Mutating a minibinder against a JmjC domain-containing protein

Target sequence: MTTGLFKHHIEEIRAKKHWWGRIEDIVGYDWNTMMYMIDTHPSKLYDWNREKNRLGCNEFHRRPSAPQIAKEIHQEMTEFFVDPAPKKFKYTKGAPQITNIAFVGFGQDSGSYPRHKDSMDVFLLQAIGDCKITVGYTEEPSNADETRILKVGDCVYLPRGTYHQLKPSVSRVTFSFGFESDPDTDPKNFI

Starting binder sequence: FFIFISFEGFSLFGFLNLRSVSRSGNDYRLDFHYRDDDTDYVVRLHLRQTDDGLQLERVEVIRE

Here is the predicted structure of the unmutated complex.
């Protein structure tokens, strides 16, 4: 277990409470490295076929171009949250139980996604640049919302059903790791 | 990893249509294929690495 974050925060995860964390020793991840990851991404190299492309993306974490910290987080999540013998197939054939997404924004107004909630648990890690995030527990914004600027190395756990919005104002990369903290969740609610 | 790229009101789902990445000094150029209805486009990003971060200098939309 390379980070220990999920072990340290397991009680908050079980209680469906968000938490803020930090990884101090992120190896310098820069735009050259991110551009290499974009250029070598399997979706670029395949004919578009939803199933084939999805399978290639699901295995990308094994490639040398994948960020080492993302591999370590994926490994730790696998120890706590992956069911080796699920009773129900949660994804289409070959889909992972942990979904890895790199959100890449170019420029000042890099496409703020509206306030929303997800049907799965999410762990966010800021990799390049800053990104403002608001977290809350009601559909409409309220004075109980928490707002922070994620700087490189900052992270947050968002329980499923937690309202949030990312509002980057600079070019940035945020890594997102989707998982299920409760294996009884109906897979039809997973996108 | 899925990669989700956004810039200036565009959201390119999955970035599954990336055609090329090129670099010259502090400049990057990314070309994406984009199909809207029956029309094919190249969406070209001109990016510059500066001391203040990676700046989006220009977006071209080229009909093929």
């Amino acid at each position: 277990m390379t980070t220990g974050l999920f072990k340290h925060h397991i009680e908050e995860i079980r209680a469906k409470k968000h938490w803020w964390g930090r990884i101090e020793d992120i190896v310098g991840y820069d735009w050259n490295t991110m551009m290499y990851m974009i250029d070598t991404h399997p979706s670029k190299l395949y004919d578009w076929n939803r199933e084939k492309n999805r399978l290639g993306c699901n295995e990308f974490h094994r490639r040398p171009s994948a960020p080492q910290i993302a591999k370590e987080i994926h490994q730790e999540m696998t120890e706590f949250f992956v069911d080796p013998a699920p009773k129900k197939f949660k994804y289409t054939k070959g889909a992972p139980q942990i979904t890895n997404i790199a959100f890449v924004g170019f420029g000042q107004d890099s496409g703020s996604y509206p306030r929303h909630k997800d049907s799965m648990d999410v762990f966010l890690l800021q990799a390049i640049g800053d990104c403002k995030i608001t977290v809350g527990y009601t559909e409409e914004p309220s004075n109980a919302d928490e707002t922070r600027i994620l700087k490189v190395g900052d992270c947050v756990y968002l329980p499923r059903g937690t309202y949030h919005q990312l509002k980057p104002s600079v070019s940035r990369v945020t890594f997102s790791f989707g998982f299920e903290s409760d294996p009884d969740t109906d897979p039809k609610n997973f996108i | 990893f899925f990669i989700f790229i956004s810039f200036e009101g565009f959201s390119l789902f999955g970035f599954l249509n990336l055609r090329s990445v090129s670099r010259s000094g502090n400049d990057y150029r990314l070309d994406f294929h984009y199909r809207d209805d029956d029309t094919d486009y190249v969406v070209r990003l001109h990016l510059r690495q500066t001391d203040d971060g990676l700046q989006l200098e220009r977006v071209e939309v080229i009909r093929e």

All structures and effects on binding described here are computed by a prediction model, not measured in a laboratory.

Problem: What do the mutations F2M, S6N and R23E do to the starting binder?

Solution: They are predicted to weaken binding, so the starting design stays. Binder F2 lay against target R54, C57, T99 and I101, whereas M2 makes only backbone hydrogen bonds, further along the target strand. Binder N6 reaches target D109 and S110, but E23 loses arginine's hydrogen bond to target N32. No mutation can be blamed individually.

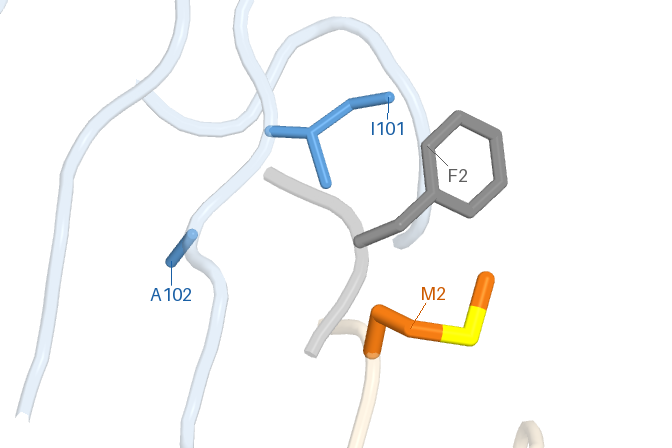
F2M near target I101 and A102, with the old binder overlaid on the new pose, the old side chain gray, the new one orange and target residues blue. Throughout, dashed lines are the polar contacts of just the one model drawn; the description keeps to bonds found in a majority of the models.

Problem: How does the starting binder respond to I3F, S6K and L18V?

Solution: Predicted affinity increases, and this variant becomes the best design so far. The binder's first strand slides, so that its F2 pairs backbones with target A102 and V104 instead of N100 and A102. Binder I3 touched target M37, I38 and H41; F3 now sits against I38, V104 and F106, a hydrophobic patch that plausibly suits a ring. Binder K6 lies beside target D109 and S110, while V18 keeps target I38 and releases K44. The credit belongs to the combination.

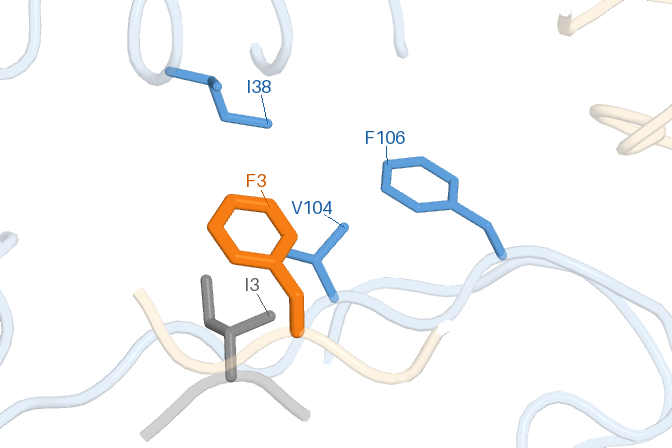
I3F beside target I38, V104 and F106, with the old binder overlaid on the new pose.

Problem: What follows from adding R23F, L30F and L45F on binder strands 3, 4 and 5?

Solution: Computed binding goes down sharply, and the variant is dropped. Binder F23 rests on target N32 and M35 but cannot hydrogen-bond as arginine did. Binder F30 trades target M35 for I38, while positions 45 and 56 lose target F106. The added rings may crowd a surface that leucines fitted.

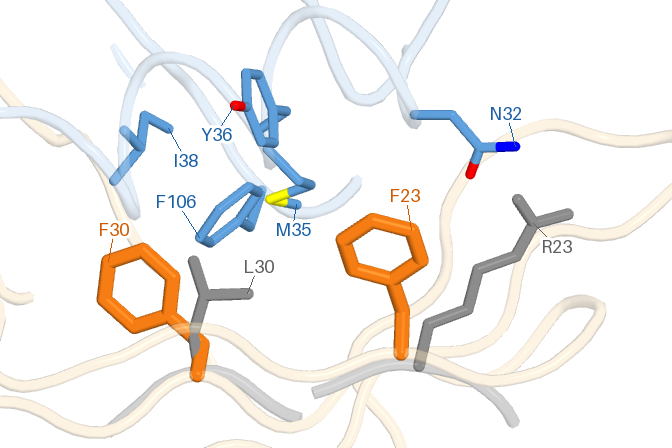
L30F and R23F among target N32, M35, I38 and F106.

Problem: What is the effect of Y28T, on binder strand 4?

Solution: Predicted affinity is about unchanged, so Y28 stays. Threonine keeps tyrosine's contact with target M35 but loses its hydrogen bond to the target N32 backbone, which therefore seems dispensable.

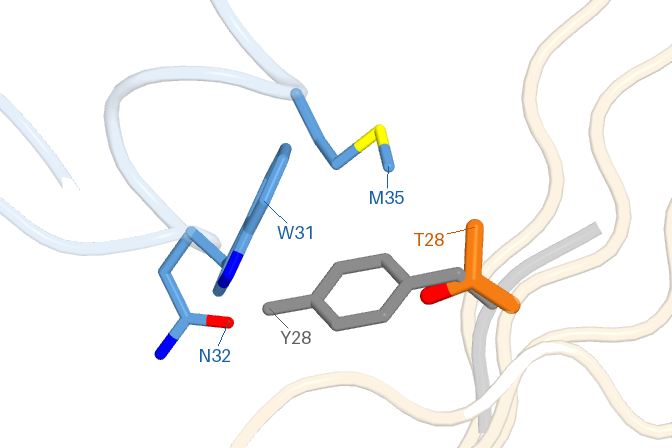
Y28T near target W31, N32 and M35.

Problem: What happens with F1M, at the binder's N-terminus?

Solution: This mutation is predicted to boost binding and is carried forward into the best design so far. Both side chains occupy a pocket lined by target M34, M37, I38, H41 and F60. Binder M1 gains target V104 while giving up A102 and a backbone hydrogen bond with C57. A flexible hydrophobic chain probably fits this pocket more easily than a rigid ring.

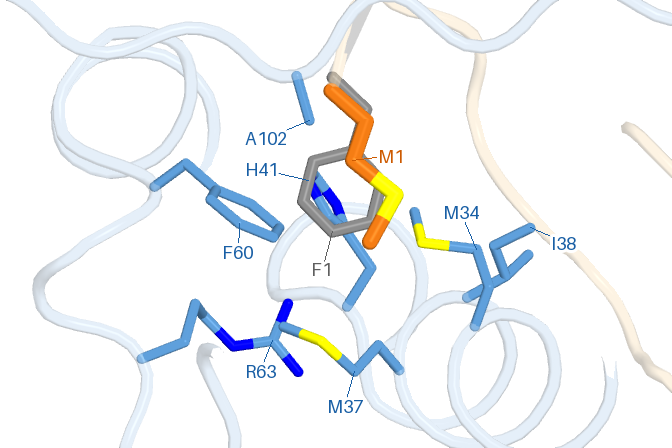
F1M among target M34, M37, I38, H41 and F60.

Problem: How does L12I, on binder strand 2, affect the complex?

Solution: Computed binding holds about level, and the mutation is not kept. Neither isomer touches the target consistently, so the swap has little to act on.

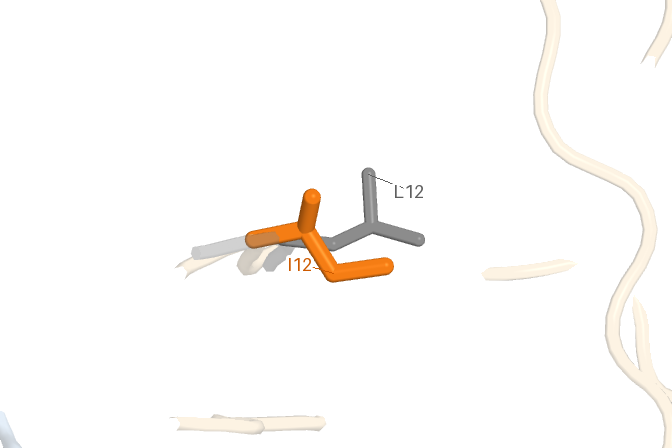
L12I, with no target residue close enough to be drawn.

Problem: What comes of making F2Y, R19K and R23K together?

Solution: The set is predicted to destabilize the complex greatly and is discarded. Binder F2 lay against target F103 and Y113; Y2 instead meets W48 and C57, and its backbone slips back to target N100 and A102. Binder M1 loses target M34, M37 and I38. Position 19 stays clear of the target, and binder K23 touches target N32 without a hydrogen bond. The new hydroxyl may disfavor the old site, but this variant does not isolate it.

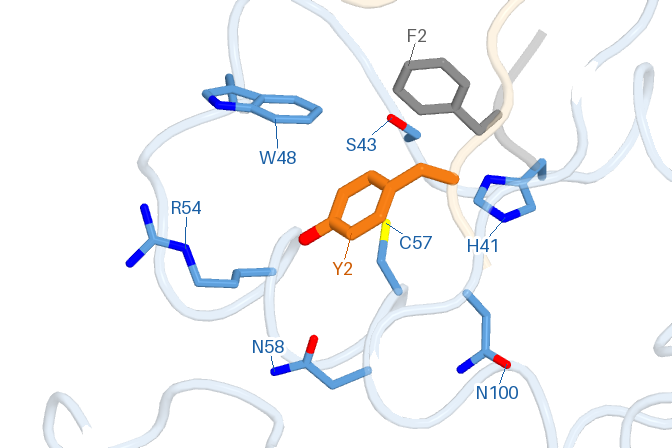
F2Y near target W48, C57 and N100, with the old binder overlaid on the new pose.

Problem: What does R23K do by itself?

Solution: Predicted binding is much the same, and R23 remains. Lysine only grazes target N32, so arginine's hydrogen bond there appears to matter little. The salt bridge from binder K6 to target D109 also goes without evident cost. This points to F2Y or R19K in the previous variant, with position 2 likelier because it touches the target.

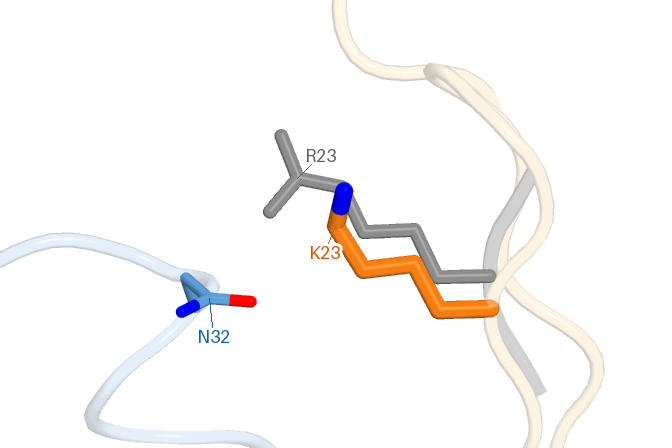
R23K beside target N32.

Problem: How does the binder fare with F4H, K6Q and N17T?

Solution: Predicted affinity decreases steeply, so none is kept. Binder F4 touched target F103, S110, G111 and Y113, but the more polar H4 retains only F103 of these. Binder Q6 replaces the salt bridge to target D109 with a hydrogen bond to R172, and T17 bonds to the backbone of target L45 and Y46 instead of to D47. The first strand slips, and binder M1 again loses target M34, M37 and I38. Any of the mutations could contribute.

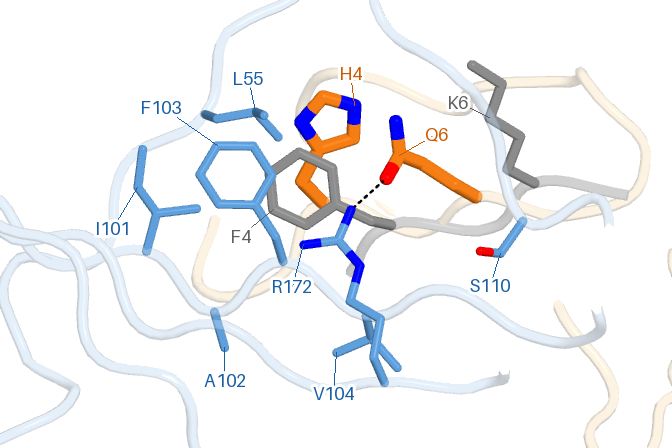
F4H and K6Q near target F103, V104, S110 and R172, with the old binder overlaid on the new pose.

Problem: What is the result of M1Y?

Solution: Tyrosine is predicted to diminish binding greatly, and M1 stays. Binder Y1 touches nearly the same pocket, with target A102 replacing V104, and adds a hydrogen bond to the target M37 backbone. The contacts alone do not explain the drop. Since methionine also outperforms phenylalanine, the pocket may accommodate rings poorly, especially one with a polar tip.

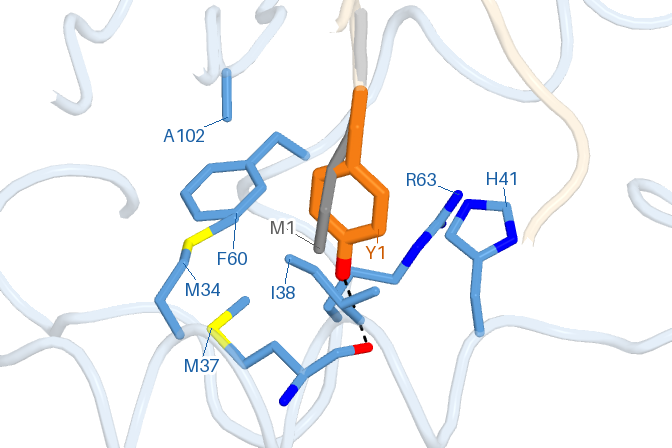
M1Y among target M34, M37, I38, H41 and F60.

Problem: How does F2K, on the binder's first strand, change the picture?

Solution: Computed binding falls a long way, and F2 is retained. Lysine loses the contacts with target F103 and Y113, the backbone slips to target N100 and A102, and binder M1 loses target M34, M37 and I38. This resembles the variant containing F2Y, suggesting that a nonpolar ring here helps hold the strand in register.

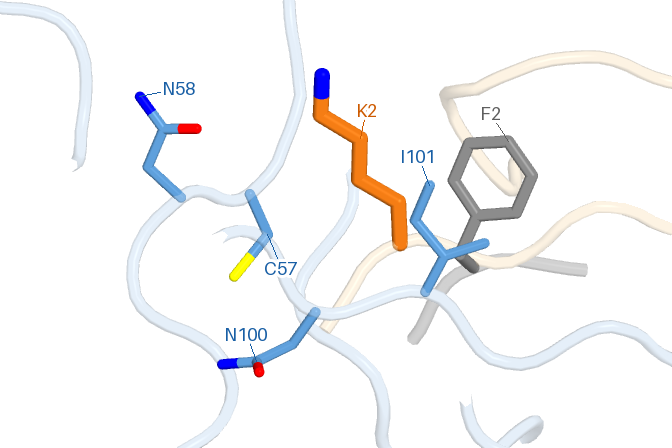
F2K near target C57, N100 and I101, with the old binder overlaid on the new pose.

Problem: What does F3W do at the next position along?

Solution: It is predicted to weaken binding and is left out. Binder F3 nestled against target I38, V104 and F106, whereas W3 loses I38 and only brushes the others. The indole is probably too bulky to settle into the same space.

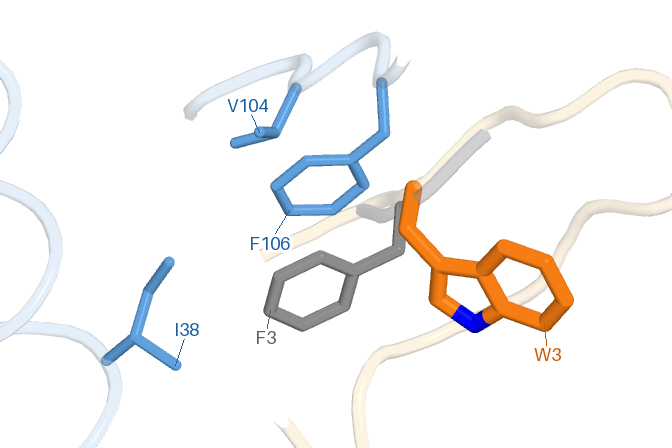
F3W beside target I38, V104 and F106.

Problem: What happens when a binder loop receives L16V?

Solution: Predicted affinity decreases greatly, so L16 stays. Its backbone hydrogen bond to target S43 disappears, the binder repositions, and its M1 leaves target M34, M37 and I38. Valine branches close to the backbone and may disfavor the loop's shape, although the contacts do not establish this.

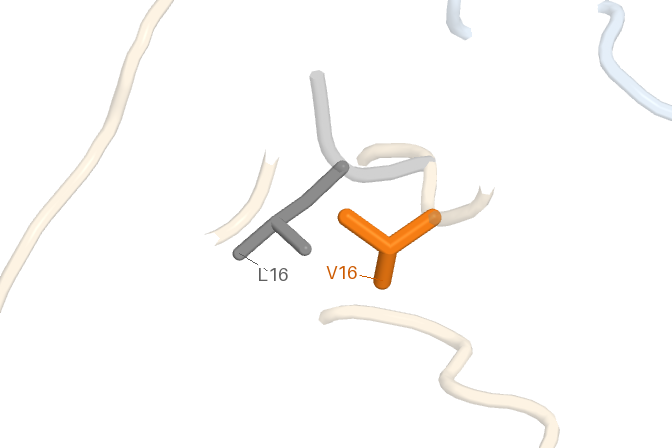
L16V, with no target residue close enough to be drawn.

Problem: What is the outcome of F32W, on binder strand 4?

Solution: The mutation is predicted to destabilize the complex and is not adopted. Binder W32 makes fuller contact with target F106 than phenylalanine did, but binder K6 loses its backbone hydrogen bond to that residue. The larger ring may gain its contact at the expense of strand pairing.

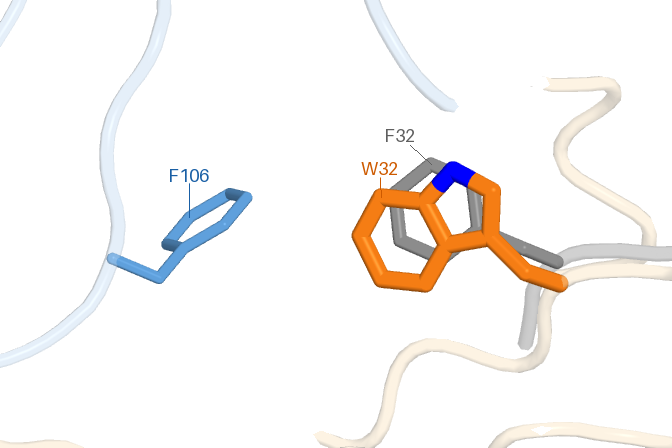
F32W beside target F106.

Problem: How does Q49H, on binder strand 5, compare?

Solution: Computed binding hardly moves, and Q49 remains. Histidine leans on target W31, which glutamine only skimmed, but this peripheral contact seems to add little.

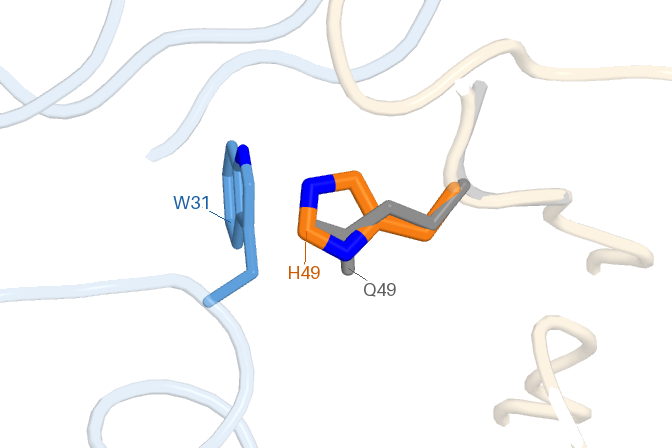
Q49H beside target W31.

Problem: What do F4L, L45N and D52E produce together?

Solution: They are predicted to diminish binding severely and are set aside. Binder L4 keeps neither phenylalanine's contacts around target F103 and Y113 nor its backbone pairing with target V104 and F106. Polar binder N45 loses target F106, and E52 loses a faint contact with target V170. The binder moves, taking its M1 from target M34, M37 and I38. The hydrophobic losses are plausible causes, but neither is isolated.

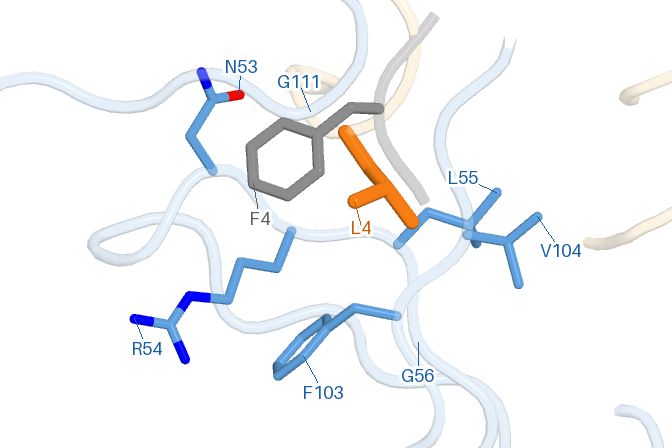
F4L near target F103, V104 and G111.

Problem: What is the effect of N17S, in a binder loop?

Solution: Computed binding goes down markedly, so N17 is kept. Asparagine hydrogen-bonds to target D47, while the shorter serine merely grazes target S43. Little else changes, suggesting that the amide's reach matters. The earlier variant containing N17T also lost this bond.

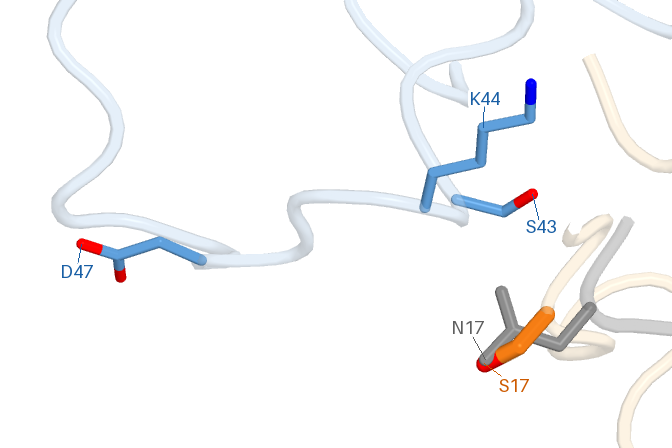
N17S near target S43, K44 and D47.

Problem: How does the complex respond to Y28R, L54N and L56H?

Solution: Predicted affinity decreases drastically, and the variant is dropped. The model cannot place it reliably, so its contacts are unknown. Previously, binder Y28 touched target M35, and binder L54 and L56 both covered target F106, with L54 also reaching W31. Polar replacements probably suit this hydrophobic surface poorly, though their separate effects are unresolved.

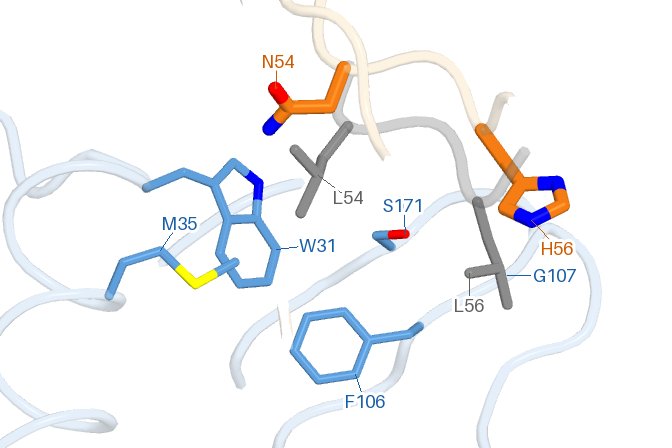
L54N and L56H near target W31, F106, G107 and S171, with the variant overlaid on the earlier design's pose.

The overall best design carries F1M, I3F, S6K and L18V. It is predicted to bind far better than the starting design, with a confidently modelled interface.

Final binder sequence: MFFFIKFEGFSLFGFLNVRSVSRSGNDYRLDFHYRDDDTDYVVRLHLRQTDDGLQLERVEVIRE

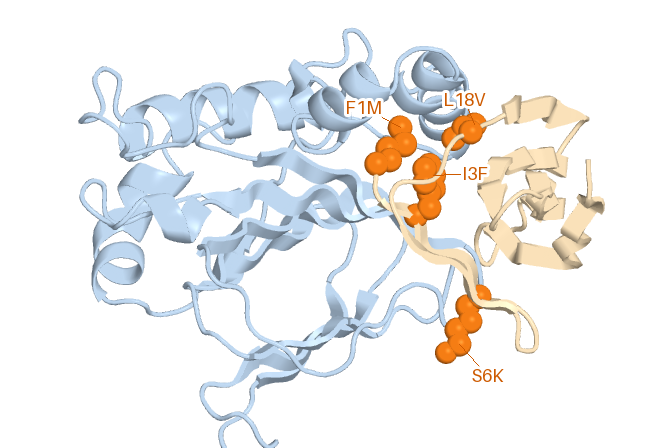
The whole final complex, with the target pale blue, the binder pale orange and side chains that differ from the start as orange spheres.

For this target, the predictions favor a binder whose first strand pairs with target A102, V104 and F106 while a methionine at its tip fills the pocket of target M34, M37, I38, H41 and F60. They favor phenylalanine at binder positions 2 and 4, against target F103 and Y113, and at position 3, against target I38, V104 and F106. The strand's register is not sufficient by itself, since the variant containing F2M adopts it and is still predicted to bind less well.

Beyond that strand, the predictions favor L16 and N17 in the binder loop beside target S43 and D47. Leucines at binder positions 30, 45, 47, 54 and 56 surround target F106 and appear worth keeping, although they are changed only in combinations or, for L47, not at all. Binder positions 12, 23, 28 and 49 tolerate the single mutations tried.

The predictions disfavor rings at binder position 1, lysine and probably tyrosine at 2, tryptophan at 3 or 32, and shorter side chains at 16 or 17. Polar groups facing target F103 or F106 also look unpromising, as does any change that pulls binder M1 away from its pocket.